An arginine on a loop of the target, a YbaK/aminoacyl-tRNA synthetase-associated domain-containing protein from Thermoprotei, meets three aspartates of a 91-residue, two-helix minibinder. All structures and outcomes here are computed predictions, untested by experiment.

Target sequence: MMKVWREVVEDVNVEVLEFDDTVETVEKASRLSGYPPQMIIKTLLTRSDDNEYMIFIVRGDRRIDHGKVEKYFKKKIFLAKPDEVKRFLGADVGAVTPLSSKIKTLKIIVDPMILEHEYIICGGGSLNRLYKIKTTDLIKYLNPQIIDLFK

Starting binder: QRLVEKYQRQIAELDRAYDRKAADLEKEKRIVKARIDELEDIARREGPEVRARELAEWQARLRALNNAADDFYDGYFQIYRELKSKERAAA

This is the structural model for those sequences.
């Protein structure tokens, strides 16, 4: 069962989707919400080999392309482990939301493919919530670099 | 809270296993990248066609290792979430 209502989060208008079960994976979020993986985004914390942390916003059906990242940035990156996510973002891995002041302090790389949809579904700050948000509102909020470092 | 401690130990074991495998994959990637660098240097000195097929094969191997690393992280994270869910239920 899904409850839906509107809120303002970090001065951004969102539609909150709340579930009786956790929605901490793209597969589960897609199944329970009914939205396709292409409309769902992942917010991934990474650490480089020189200890820089970056955020990658990835369309749900895609992955970071490590080869493209290494060519572009001239350094290796690793997905952060859950305890690093908790320390840096103050959230459990499955509860990360891109509407976060902590995320805005980091370099942010966004998958250009998320721009194919007027709205996207992202983490809602808890294990049982998602936000539906206008894609352009998310981009305006994050002010990211949009670079195709994905596959 | 013996059950909670059980799941916490299982998570710690999972983390250690992940660290070992991740290190093994990175070691293998370094070897593959070094060979690619050698072949790219040969291409610059002797012409792009001289070792083109061998370069392509090693590049494909690197792509496969990157995909394997991503798949391994996904598997690790899946098990982590399952254990955390059990830990929360036991608390």
């Amino acid at each position: 069962m899904m409850k839906v209502w509107r809120e303002v989060v970090e001065d951004v208008n969102v539609e909150v989707l709340e579930f009786d079960d956790t929605v901490e994976t793209v597969e589960k979020a897609s199944r329970l919400s009914g939205y396709p993986p292409q409309m769902i985004i992942k917010t991934l914390l990474t650490r480089s080999d020189d200890n820089e942390y970056m955020i990658f916003i990835v369309r749900g059906d895609r992955r970071i392309d490590h080869g493209k990242v290494e060519k572009y940035f001239k350094k290796k990156i690793f997905l952060a482990k859950p305890d690093e996510v908790k320390r840096f973002l103050g959230a459990d891995v499955g509860a990360v939301t891109p509407l976060s002041s902590k995320i805005k302090t980091l370099k942010i790389i966004v998958d250009p493919m998320i721009l194919e949809h007027e709205y996207i579904i992202c983490g809602g700050g808890s294990l049982n919530r998602l936000y539906k948000i206008k894609t352009t509102d998310l981009i305006k909020y994050l002010n990211p670099q949009i670079i195709d470092l994905f596959k | 809270q013996r059950l909670v401690e059980k799941y916490q130990r299982q998570i710690a074991e999972l983390d250690r296993a992940y660290d070992r495998k991740a290190a093994d994959l990175e070691k293998e990637k370094r070897i593959v990248k070094a060979r690619i660098d050698e072949l790219e240097d040969i291409a610059r000195r002797e012409g792009p066609e001289v070792r083109a097929r061998e370069l392509a094969e090693w590049q494909a191997r690197l792509r496969a290792l990157n995909n394997a690393a991503d798949d391994f992280y996904d598997g690790y994270f899946q098990i982590y979430r399952e254990l955390k869910s059990k830990e929360r239920a036991a608390a």

That arginine is target R63. Each step edits the binder and is compared with the parent, the best design so far.

## Position 77

Is binding lost with F to W at position 77? Yes, predicted binding declines, and the parent stays. Binder F77, on the second helix, rests against target V93, while the variant cannot be placed confidently. The larger ring may not fit there.

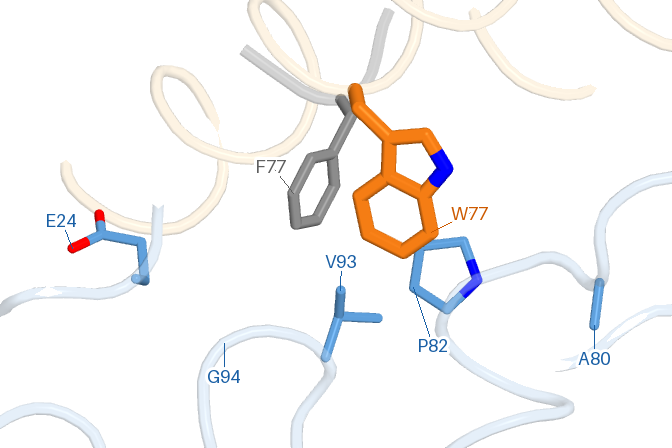
F to W at position 77, with the old side chain gray, the new one orange, and target residues including P82 and V93 blue. In every panel, a dashed line is a polar contact in that particular model; the description keeps to bonds found in a majority of the models.

## Position 73

Does Y to F at position 73 leave binding increased, decreased or unchanged? Decreased, by prediction, so Y stays. Binder Y73, on the second helix, touches target L79 and hydrogen-bonds to the backbone of target A80. Phenylalanine lacks the hydroxyl, which may explain why the variant has no reliable placement.

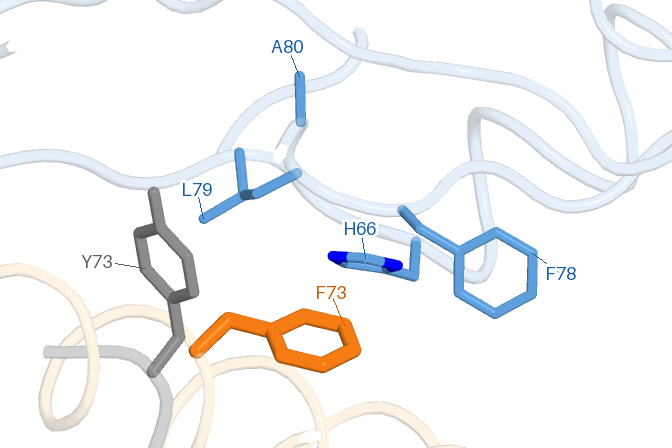
Y to F at position 73, with target L79 and A80.

## Position 70

Is D to A at position 70 favourable or unfavourable? Unfavourable for predicted binding, so it is dropped. Binder D70, on the second helix, lies against target R63, hydrogen-bonds to target H66 and forms a salt bridge with target K151. Alanine can supply neither polar contact, and the variant's pose is uncertain.

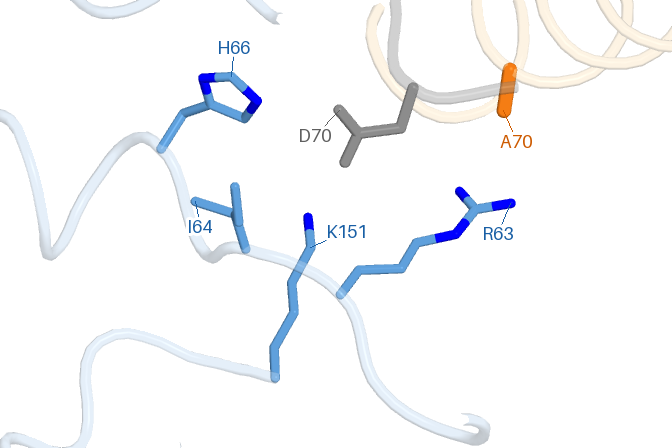
D to A at position 70, laid onto the parent's pose, with target R63, H66 and K151.

## Positions 70 and 88

In what direction, if any, do D to W at position 70 and R to N at position 88 move binding? Downward, in the prediction, and neither is kept. Tryptophan removes the carboxylate serving target H66 and K151, while binder R88, late in the second helix, only grazes target L127. No dependable pose emerges, and the two effects cannot be separated.

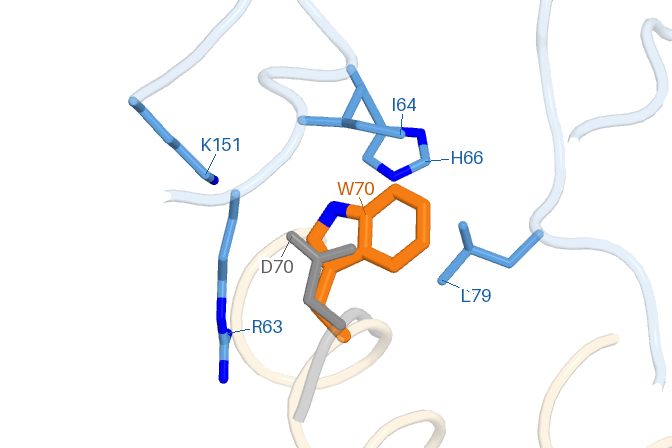
D to W at position 70, laid onto the parent's pose, with target R63, H66 and K151.

## Positions 71 and 88

With D to E at position 71 and R to K at position 88, does the binder hold on more tightly? Seemingly not; its predicted grip loosens, and the parent stays. Binder D71 pairs with target R63, and binder R88 brushes target L127. Both edits preserve charge, so reach or shape may matter, but the variant's contacts are uncertain and neither edit is isolated.

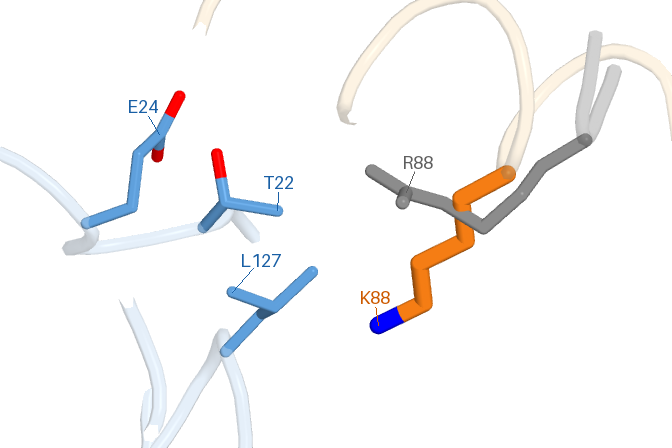
R to K at position 88, with target T22, E24 and L127.

## Positions 27 and 73

Is binding lost with K to R at position 27 and Y to F at position 73? Yes, modelled binding declines, and both are dropped. Binder K27, on the first helix, has no lasting target contact, and the variant finds no clear pose. Losing the hydrogen bond to target A80 could suffice, since the edit at 73 also fares worse alone.

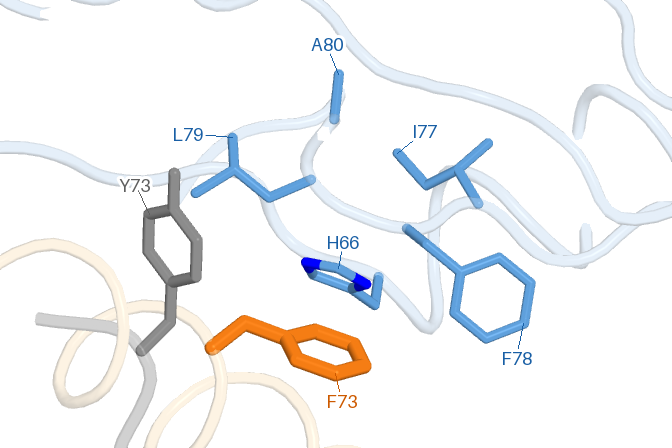
Y to F at position 73, with target F78, L79 and A80.

## Positions 1 and 29

Do Q to N at position 1 and K to R at position 29 increase binding, decrease it or leave it unchanged? They increase predicted binding, and both carry forward. Position 1 has no steady target contact either way. On the first helix, binder R29 gains contacts that K29 lacks, a salt bridge to target E70 and packing against target K76 despite their like charges. Its longer reach may help, though neither edit is tested alone.

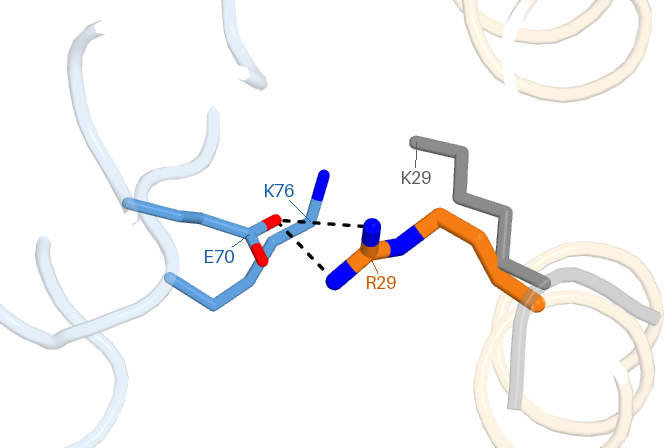
K to R at position 29, with target E70 and K76.

## Position 70

Is D to G at position 70 favourable or unfavourable? Strongly unfavourable for computed binding, so D stays. In this parent, binder D70 contacts target H66, K151 and R63, the last also through a backbone hydrogen bond. Glycine removes the side chain and may loosen the helix, and the variant cannot be placed reliably.

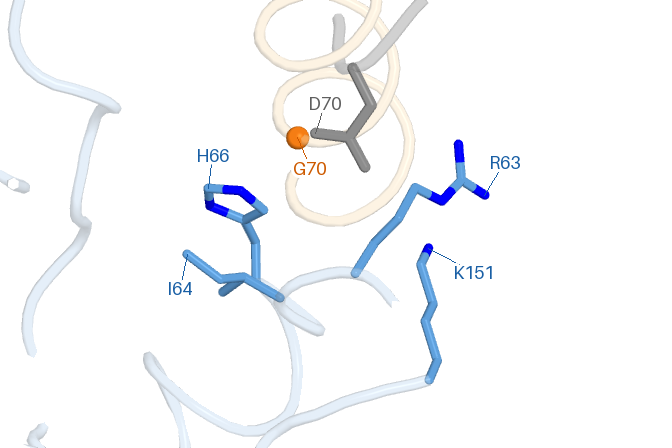
D to G at position 70, with target R63, H66 and K151.

## Position 26

Which way, if any, does E to I at position 26 move binding? Sharply downward, by prediction, and E stays. Binder E26, on the first helix, leans on target K76 in this parent, whereas the variant's pose is unresolved. A flexible acid plausibly suits that lysine better than a branched hydrocarbon does.

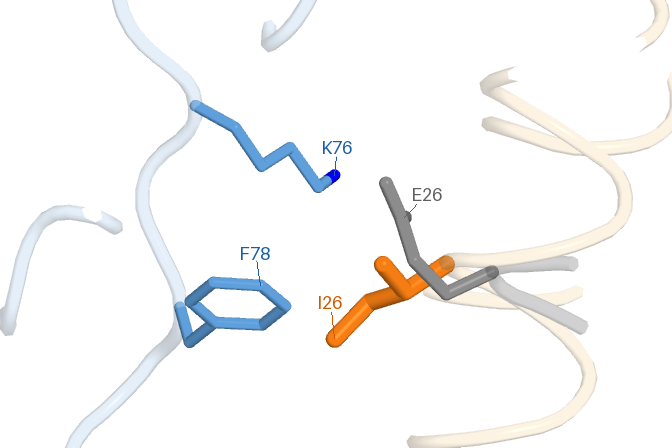
E to I at position 26, laid onto the parent's pose, with target K76 and F78.

## Position 80

Does Y to F at position 80 give a tighter hold? Seemingly not; the modelled grip loosens greatly, and Y stays. Binder Y80, on the second helix, sits against target P82, and the variant has no trustworthy placement. Phenylalanine keeps the ring, so that contact does not explain the loss.

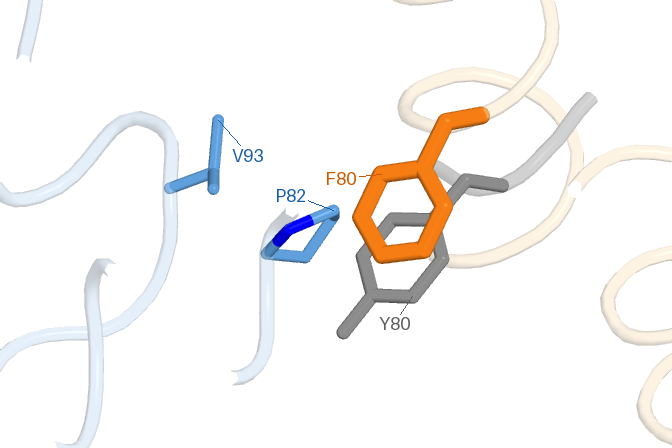
Y to F at position 80, with target P82 and V93.

## Position 63

Is binding lost with R to E at the binder's position 63? No, predicted binding rises greatly, and the edit carries forward. The old arginine, on the second helix, has no stable target partner. The glutamate forms a salt bridge with target K151, which apparently outweighs the like charge of nearby target D65. Binder D70 gives up its own bridge to that lysine, binder Y73 gains packing against target A80, and binder R81 leaves target T25.

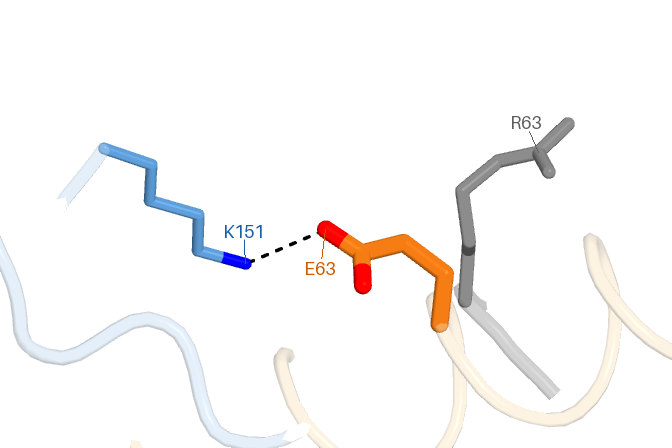
R to E at binder position 63, with target K151.

## Position 70

On this parent, does D to A at position 70 leave binding increased, decreased or unchanged? Greatly decreased, as computed, so D stays. The hydrogen bond to target H66 disappears, alanine only skims target R63, and binder Y73 loses its packing against target A80. The aspartate thus seems to matter even without its salt bridge.

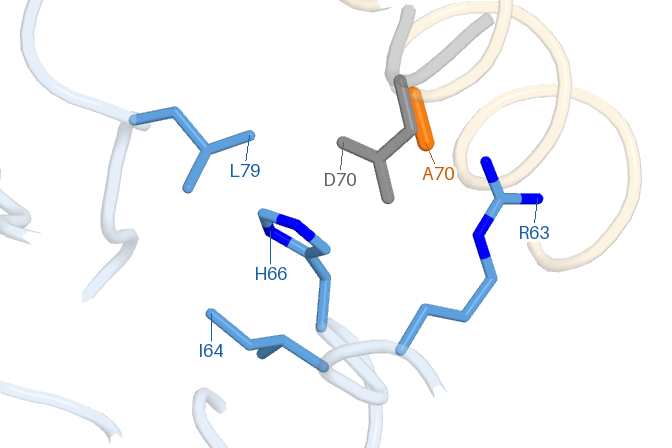
D to A at position 70, with target R63 and H66.

## Position 66

Is N to T at position 66 favourable or unfavourable? Very unfavourable for predicted binding, and N stays. Both side chains touch target H66 from the second helix, but the variant loses contacts between binder E26 and target F78, binder R29 and target K76, and binder E63 and target K151. Threonine's branching may shift how the helices sit.

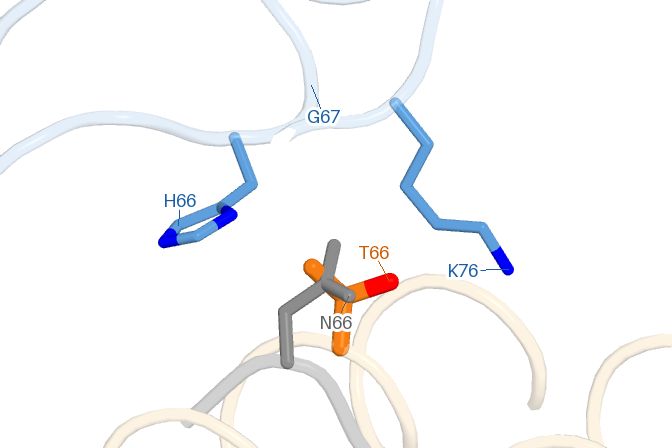
N to T at position 66, with target H66, G67 and K76.

## Position 77

In what direction, if any, does F to M at position 77 move binding? Upward, in the prediction, and M carries forward. Both residues nestle against target P82 and V93, while binder D70 now packs against target H66 and binder R81 regains target T25. Given tryptophan's earlier result, a slim, flexible side chain may fit here better than a bulky ring.

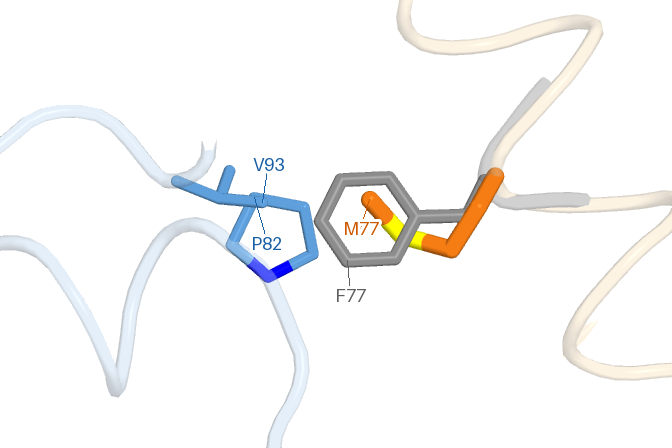
F to M at position 77, with target P82 and V93.

## Position 67

Does N to D at position 67 make the binder hold on more tightly? Seemingly not; its predicted grip stays similar, and the parent is kept. On the second helix, a hydrogen bond to target K151 becomes a salt bridge. Either kind of polar partner appears to suit this lysine.

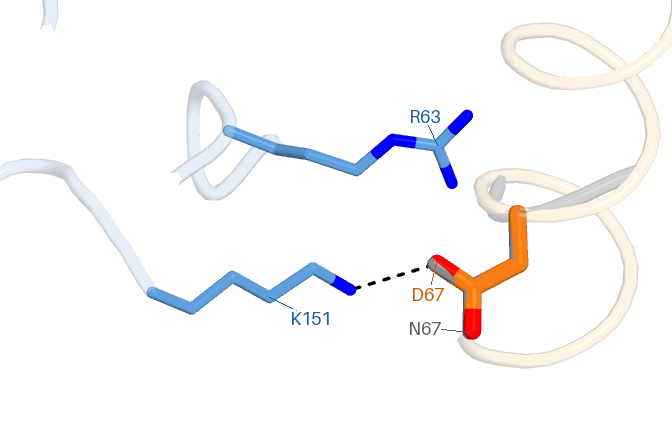
N to D at position 67, with target R63 and K151.

## Position 29

Is binding lost with R to Q at position 29? No, modelled binding is preserved, and the parent stays. Glutamine gives up the salt bridge to target E70 but replaces the like-charge encounter with target K76 by a hydrogen bond, so the effects may cancel. Binder D70 also loses its packing against target H66.

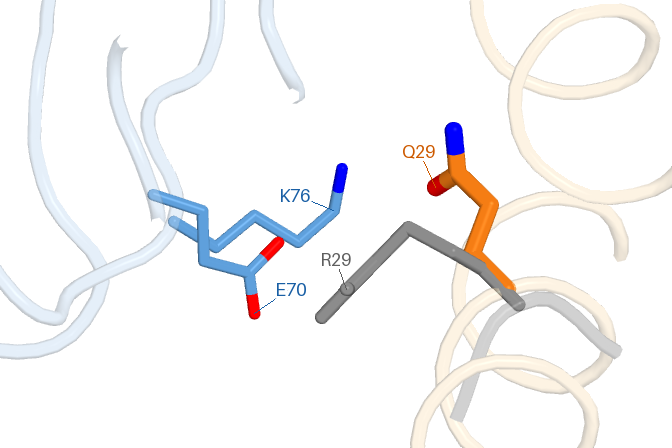
R to Q at position 29, with target E70 and K76.

## The resulting design

The best design carries Q to N at position 1, K to R at position 29, R to E at position 63 and F to M at position 77. It ranks far above the start, with a confidently predicted interface.

Final binder: NRLVEKYQRQIAELDRAYDRKAADLEKERRIVKARIDELEDIARREGPEVRARELAEWQARLEALNNAADDFYDGYMQIYRELKSKERAAA

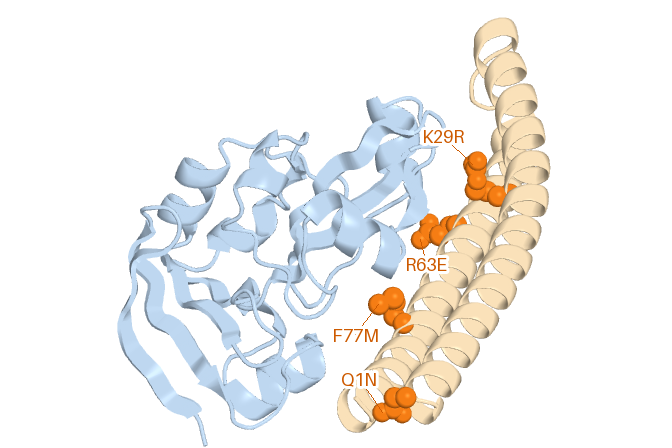
The whole final complex, with the target pale blue, the binder pale orange and side chains that differ from the start as orange spheres.

The predictions favor a polar cluster on the binder's second helix: D70 for target H66, D71 and D74 for target R63, and N or D at 67 for target K151. They also prefer E to R at binder position 63, although its salt bridge is not among the final design's contacts.

Further along, they favor binder Y73 against target L79 and A80, flexible M77 against target P82 and V93, and Y80 against target P82. On the first helix, they favor E26 near target K76 and F78, and either R or Q at 29.

They disfavor A or G at binder position 70, F in place of the tyrosines at 73 and 80, bulky W at 77, and the branched side chains I at 26 and T at 66.